Substitutions in a minibinder against a Planctopirus HEAT repeat protein

The starting design was a 72-residue minibinder, modelled with its first strand and its helix lying against a mostly helical surface of a HEAT repeat domain-containing protein from Planctopirus. All structures were computed, and the effect of each substitution was inferred from the predicted interface, not measured.

Target sequence: MTNDNSFDTKEFCLRNISRILLLLVLFTGCVRQEPAPVAGTTELSGRLEAALAMKDGTAKHNTLVKLAENAAQAGDGEVVLNAIAAVDTGTARDNTCAICSLVLAKHGKTSEATAVAKKIENETQRNNTLTQIATGGTN

Starting binder sequence: SLEGYTLKAMFLYDDGSVLKIYEKDGKVYAMLFDKNGNLIDVEIYPNADEFTYEDIIAAYRRAQAELERRAQ

This is the structural model for those sequences.
Amino acid sequence: MTNDNSFDTKEFCLRNISRILLLLVLFTGCVRQEPAPVAGTTELSGRLEAALAMKDGTAKHNTLVKLAENAAQAGDGEVVLNAIAAVDTGTARDNTCAICSLVLAKHGKTSEATAVAKKIENETQRNNTLTQIATGGTN
Amino acid sequence: SLEGYTLKAMFLYDDGSVLKIYEKDGKVYAMLFDKNGNLIDVEIYPNADEFTYEDIIAAYRRAQAELERRAQ
């Protein structure tokens, strides 16, 4: 049998006191003009910086591809474009562009989706991807 | 293009294989062709109204895994 009543009460009070003190510090900090988060300074931008610093090779390639896909699912076309720019040209890059473009279009990011689709080097794949964006997937 | 089919997505692989995702008659067909144009795998989605971009990503990854399995 555990002493759940005693520990739960103490932990709850300590958590609430810490949150109250943190809020007071944040209010004082807000008066000091803490910079607001800026588009492109998100977690995804930090992950991009880490991926770009990786040693060139398969691990870096796979990390950048996965990051581009994650950024597309988050609706962040800027990180998509920057990650793709660091991937060597070829079929894997073209496929990543096509996937990310369609996912961005699903998020309503049609302009960014178009920019990504234009990076596809294979003409047939590029035209198909652009057609899907232009028709909203109803072609 | 196949008669009566609408091409929804296309992906090219390094070994010359091509994944083409088609819609016809309310169904979706994810068709994997080898470098010679032979159909080597197909997945059918019975309701195109429920076919999403997440399904496109899944079909792409499934085809990649199938190609890697065949290369072993």

The binder's first strand formed backbone hydrogen bonds from Leu7, Met10 and Leu12 to target Gln132, Gln125 and Asn95, respectively. Its Phe11 rested on target Asn95, Ala98 and Ile99, while Lys8 and Asp14 hydrogen-bonded to target Gly137 and Thr91. On the binder helix, Tyr53, Ile57 and Tyr60 covered a patch including target Ile99 and Leu102, and Glu54 and Arg61 formed salt bridges with target Lys106 and Glu69. Each variant was made from and compared with the best design so far, termed the reference.

1. Leu7Phe with Ile56Val was predicted to be harmful. On the first strand, Phe7 kept leucine's contact with target Asn128 and backbone hydrogen bond to Gln132, while helix position 56 had no persistent target contact with either side chain. The contacts did not explain the loss, and the starting design remained the reference.

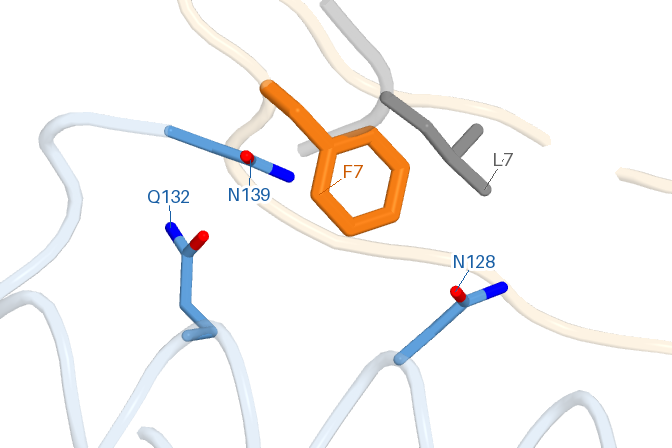
Leu7Phe near target Asn128, Gln132 and Asn139, with the old side chain gray, the new one orange and target residues blue. The close-ups each come from a single predicted structure, whose polar contacts are dashed; the text counts only contacts that most of the models share.

2. Leu12Phe with Ile57Met improved predicted binding. Phe12 preserved the backbone hydrogen bond to target Asn95 and the contact with Asn122, and also reached Gln125. On the helix, Met57 added target Glu69 to the existing Ile99 contact, and binder Met10 gained a contact with target Asn128. The broad ring and the longer, flexible methionine may have covered more surface, although their contributions were not separated. Both were carried forward.

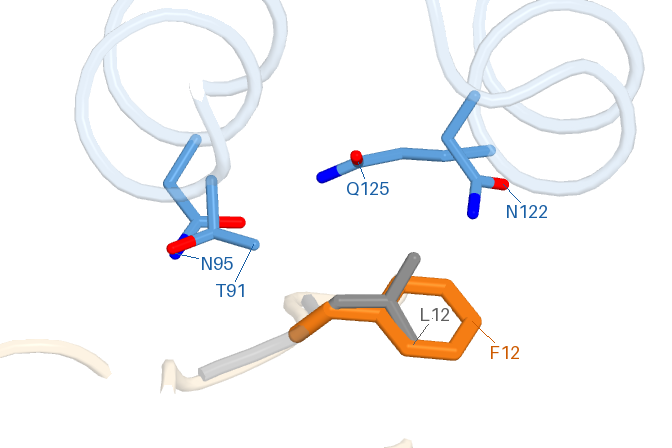
Leu12Phe beside target Thr91, Asn95, Asn122 and Gln125.

3. Lys8Met with Met57Phe came out far behind in the prediction. No reliable binding arrangement was obtained, so new contacts could not be assigned. Methionine could not replace the hydrogen bond from Lys8 to the target Gly137 backbone, and a rigid ring may have fitted poorly where Met57 had touched target Glu69 and Ile99.

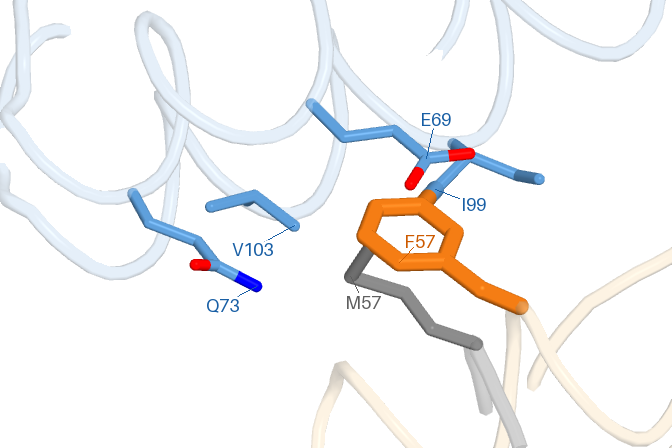
Met57Phe with target Glu69, Gln73, Ile99 and Val103.

4. Lys20Tyr with Met57Ile gave a poorer predicted binder. Position 20, on the second strand, made no lasting target contact before or after. Ile57 touched target Ile99 and Val103 but not Glu69, and the binder shifted. The shorter reach of isoleucine may have mattered, but an indirect effect of Tyr20 could not be excluded.

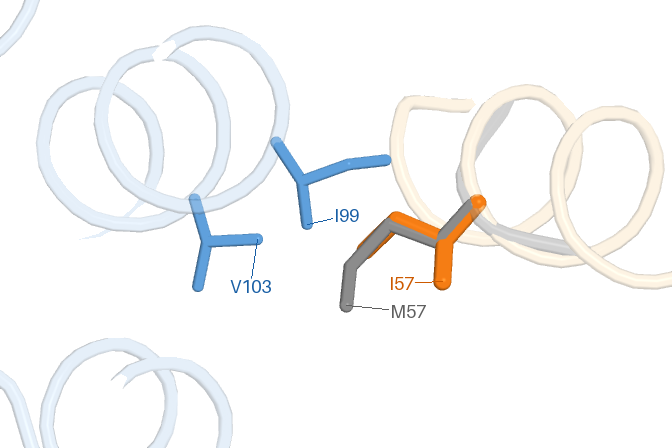
Met57Ile near target Ile99 and Val103, with the old binder overlaid on the new pose.

5. Phe11Trp was predicted to be highly damaging. Phenylalanine had lain against target Asn95, Ala98 and Ile99, whereas the tryptophan variant could not be placed with confidence. The double ring was probably too large for this site against the target helix.

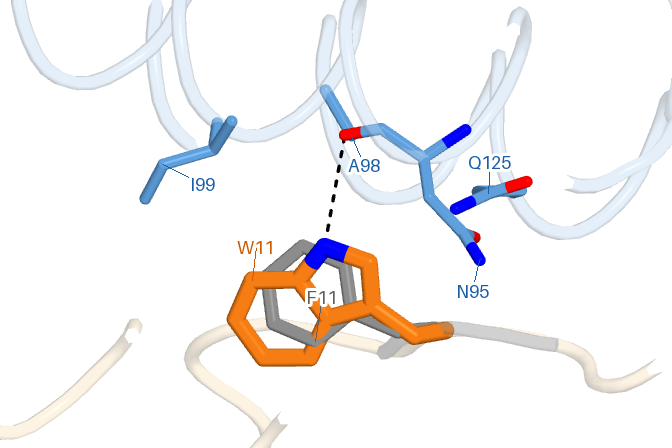
Phe11Trp among target Asn95, Ala98, Ile99 and Gln125.

6. Phe11Tyr left predicted binding essentially unchanged. Tyr11 touched the same three target residues, although the binder moved and Tyr53 gained a contact with target Ile99 as Tyr60 lost one. The site appeared to accept a single ring with or without a hydroxyl. Phe11 was retained.

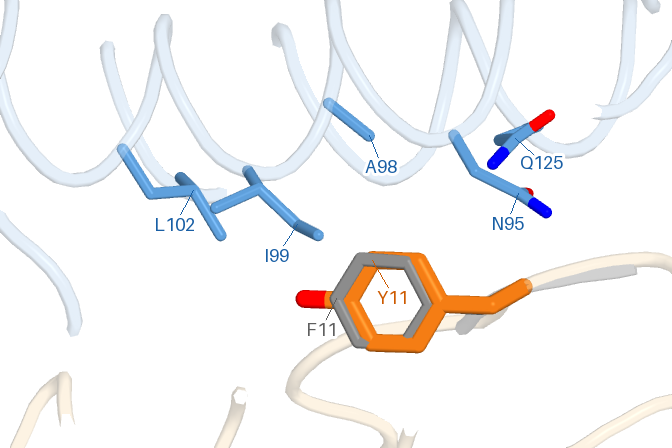
Phe11Tyr with target Asn95, Ala98, Ile99, Leu102 and Gln125.

7. With Met10Gln, predicted binding was reduced. Gln10 kept the strand's backbone hydrogen bond to target Gln125 but lost methionine's packing against Thr124, Gln125 and Asn128. The amide apparently offered no polar interaction in exchange, and it was not adopted.

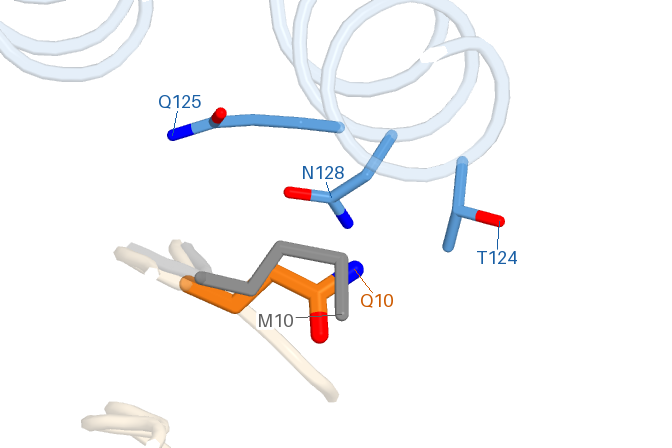
Met10Gln facing target Thr124, Gln125 and Asn128.

8. Met10Ser with Tyr60Ile was a much poorer predicted binder. The modelled complex was too uncertain for its contacts to be read. Both side chains became smaller, one where the strand had met target Thr124, Gln125 and Asn128, the other where the helix had met Asn95 and Ile99. Either or both could have been responsible.

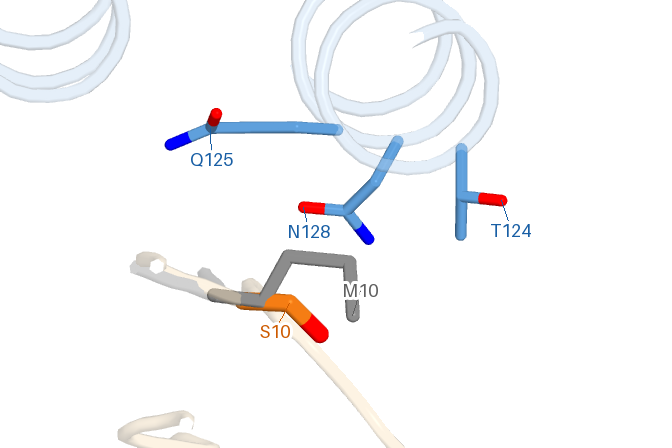
Met10Ser near target Thr124, Gln125 and Asn128, with the variant overlaid on the earlier design's pose.

9. Met10Asp was predicted to be strongly advantageous. Asp10 gave up the contact with target Thr124 but still lay against Gln125 and Asn128, kept the backbone hydrogen bond to Gln125, and added a hydrogen bond to Asn128. A short carboxylate seemed well placed to accept a bond from this amide-rich surface. Polarity alone was evidently insufficient, since the longer, neutral glutamine had made no such bond. This variant became the reference.

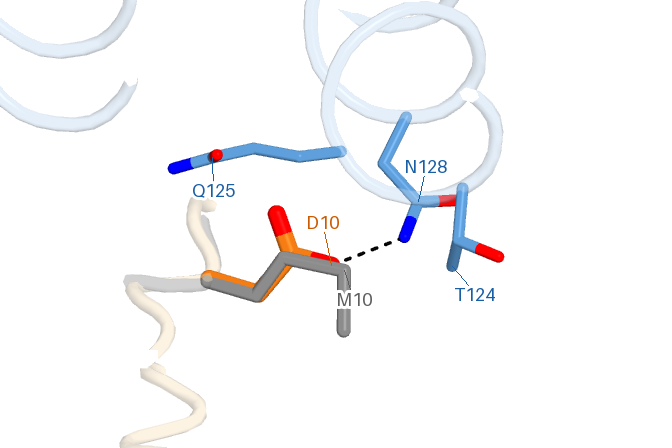
Met10Asp facing target Thr124, Gln125 and Asn128.

10. Asp10Met with Arg61Gly greatly reduced predicted binding. Met10 regained target Thr124 but forfeited the hydrogen bond to Asn128, Gly61 lost the helix's salt bridge to target Glu69, and the binder shifted. Given variant 9, the return to methionine could have accounted for much of the decline, leaving the cost of glycine unresolved.

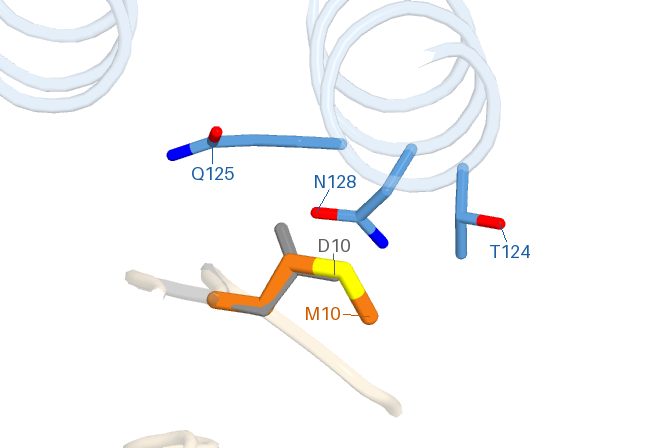
Asp10Met near target Thr124, Gln125 and Asn128, with the old binder overlaid on the new pose.

11. Asp10Leu came out well behind the reference in the prediction. Leu10 touched target Thr124 and Asn128 and kept the backbone bond to Gln125, but its side chain could not hydrogen-bond to Asn128. Because leucine resembles aspartate in length and branching, the result suggested that the carboxylate mattered more than the shape.

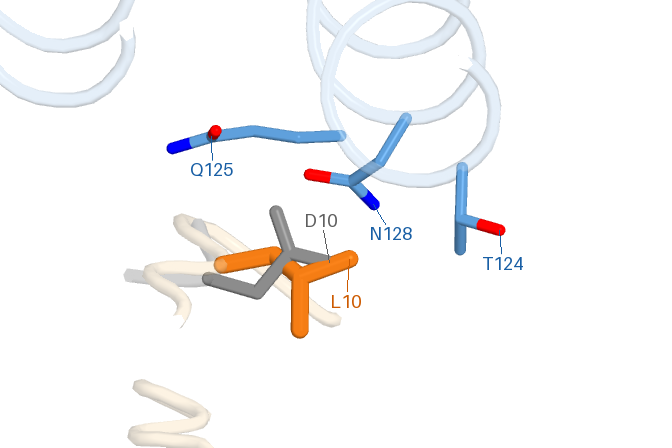
Asp10Leu beside target Thr124, Gln125 and Asn128.

12. Leu7Lys with Tyr60Lys was predicted to be very harmful. The binder adopted a different pose in which neither lysine held a target contact. Position 7 lost target Asn128 and its backbone bond to Gln132, and position 60 lost Asn95 and Ile99. Positive charge may have been unsuitable at one or both sites.

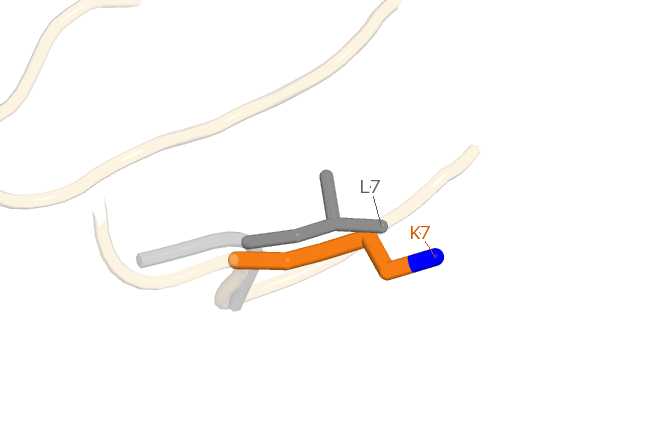
Leu7Lys, with the old binder overlaid on the new pose and no target residue near enough to draw.

13. Tyr60Asn yielded a better predicted binder. Tyrosine had pressed against target Asn95 and Ile99, whereas asparagine only grazed them, so added contact did not explain the gain. The large ring was evidently dispensable, and a compact, neutral polar group may have sat more easily there. Asn60 was carried forward.

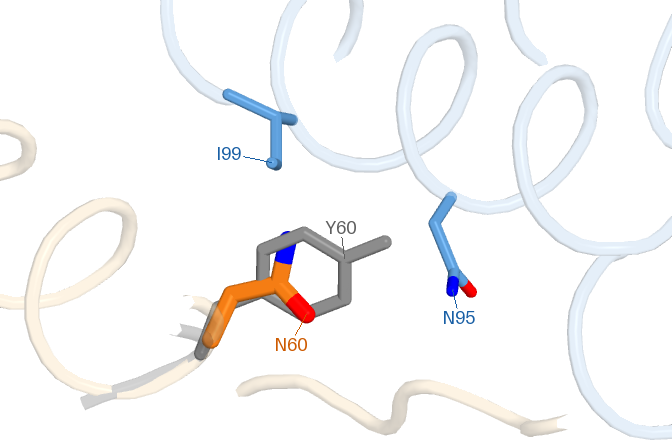
Tyr60Asn next to target Asn95 and Ile99.

14. For Lys8Leu, predicted binding was reduced. The hydrogen bond to the backbone of Gly137, in a target loop, gave way to marginal contacts with target Leu102 and Gln132. The lost bond may have contributed, as may a poor fit of the branched side chain. Lys8 was kept.

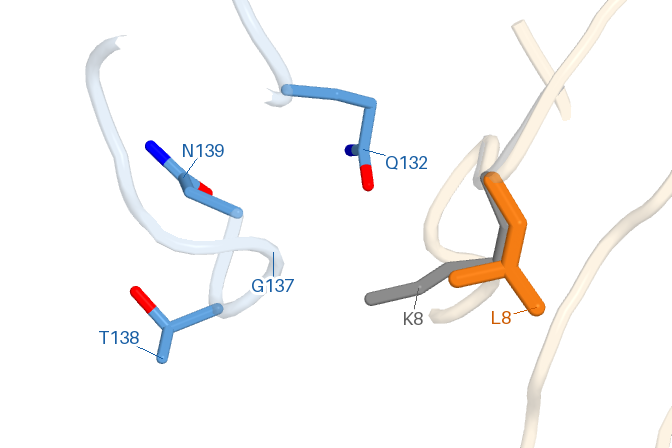
Lys8Leu near target Gln132, Gly137, Thr138 and Asn139.

15. Ala9Ile was predicted to be harmless, with no clear gain. Alanine had only brushed target Leu102, whereas Ile9 packed against Ala98, Ile99 and Leu102, and binder Ile56 also reached Ile99. However, binder Thr6 and Lys8 lost their hydrogen bonds to the target backbone at Asn139 and Gly137. These gains and losses may have cancelled, and the reference was unchanged.

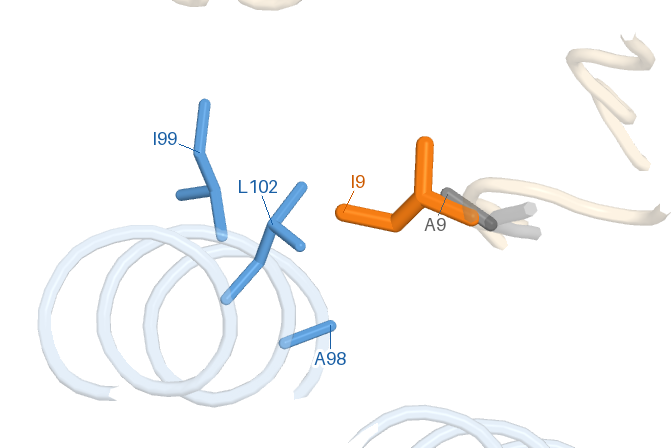
Ala9Ile against target Ala98, Ile99 and Leu102.

16. Lys20Tyr with Asp41Ala fell far behind in the prediction. Neither position, on the second and fourth strands, had a stable target contact in either design. Nevertheless, the binder shifted, Asn60 settled against target Ile99, and Lys8 lost its bond to Gly137. The effect was presumably indirect, perhaps through the binder's own sheet.

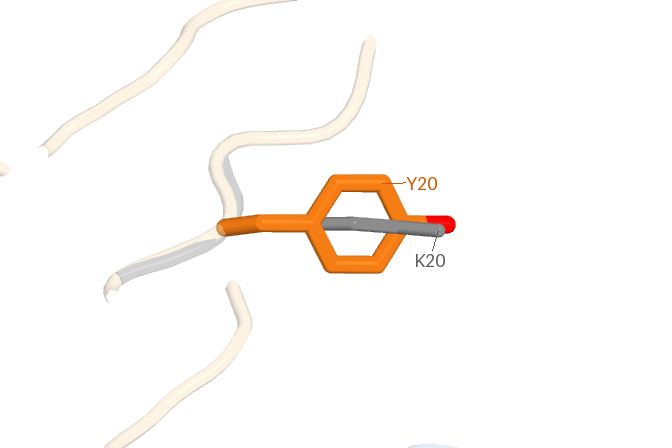
Lys20Tyr, with the old binder overlaid on the new pose and no target residue within drawing range.

17. Phe12Tyr with Ile56Met was predicted to be helpful. Tyr12 kept the backbone bond to target Asn95 and contacts with Asn122 and Gln125, but no longer touched Thr124, which Phe12 had reached in the reference. Position 56 traded a faint contact with target Ile99 for one with Leu102, and binder Asn60 closed onto Ile99. These small changes did not clearly explain the gain or single out either substitution. Both entered the reference.

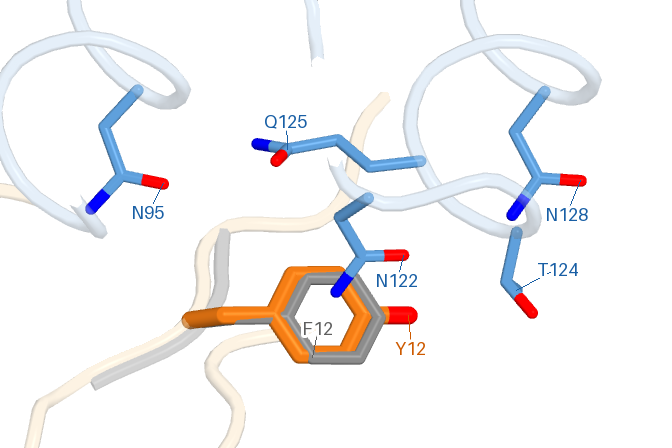
Phe12Tyr with target Asn95, Asn122, Thr124, Gln125 and Asn128.

18. Tyr12Ile lowered predicted binding. Ile12 maintained the backbone bond to target Asn95 and the contact with Asn122 but fell short of Gln125, as the original leucine had. An aromatic ring therefore seemed better able to span this site, and Tyr12 stayed.

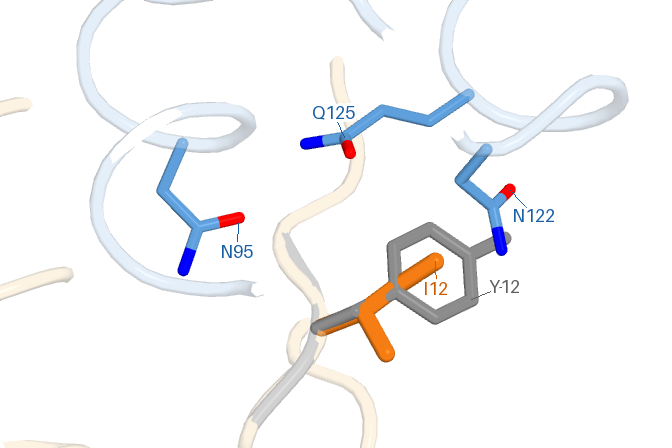
Tyr12Ile beside target Asn95, Asn122 and Gln125.

19. Lys8Met was predicted to be tolerated, finishing about level with the reference. The bond to target Gly137 was lost, Met8 only skimmed Leu102 and Gln132, and the binder shifted. That bond was thus apparently not essential, and unbranched methionine may have mimicked lysine better than leucine did. This also cast suspicion on Met57Phe in variant 3, although the backgrounds differed. Lys8 was retained.

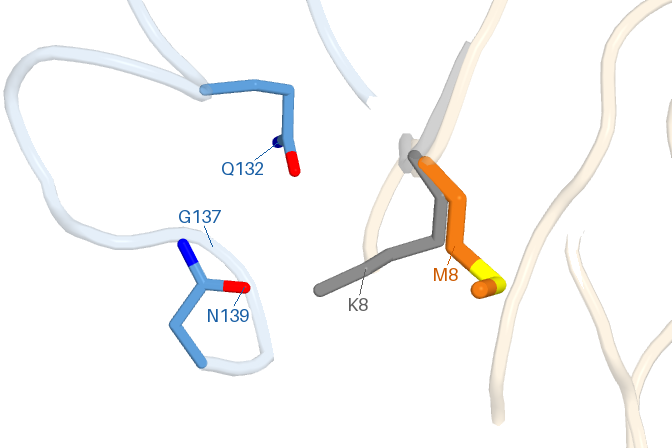
Lys8Met near target Gln132, Gly137 and Asn139.

The best design overall was variant 17, which differed from the start by Met10Asp, Leu12Tyr, Ile56Met, Ile57Met and Tyr60Asn. It was a far better predicted binder than the starting design, and its interface was modelled with confidence.

Final binder sequence: SLEGYTLKADFYYDDGSVLKIYEKDGKVYAMLFDKNGNLIDVEIYPNADEFTYEDMMAANRRAQAELERRAQ

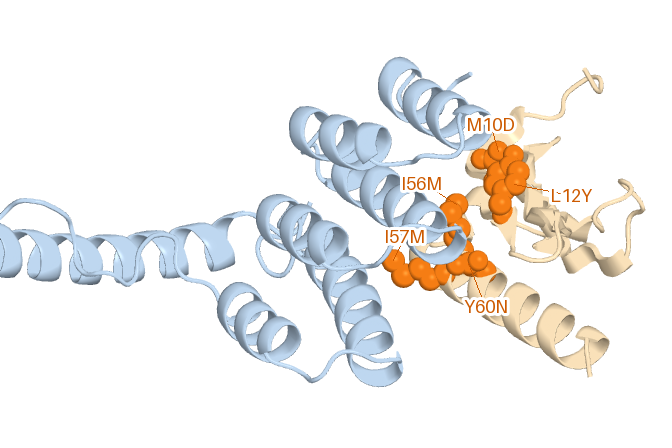
The final complex, with the target pale blue, the binder pale orange and side chains that differ from the start as orange spheres.

Overall, the predictions favored a binder strand anchored by backbone hydrogen bonds from positions 7, 10 and 12 to target Gln132, Gln125 and Asn95. The clearest side-chain preference was for aspartate at 10, bonded to target Asn128, over methionine, glutamine or leucine. Position 11 needed a ring that fitted against target Asn95 and Ile99, with phenylalanine or tyrosine accepted and tryptophan strongly disfavored. Position 12 favored an aromatic side chain reaching target Asn122 and Gln125. At 8, lysine or methionine served, whereas leucine was poorer.

On the binder helix, the favored arrangement placed Tyr53 against target Leu102, Val103 and Lys106, a compact Asn60 beside Ile99, and a flexible Met57 across Glu69, Gln73 and Ile99, although the methionines at 56 and 57 were introduced only in pairs with other substitutions. Paired variants likewise argued, less firmly, against replacing Leu7, placing phenylalanine at 57, using isoleucine or lysine at 60, or altering Lys20 and Asp41 away from the interface.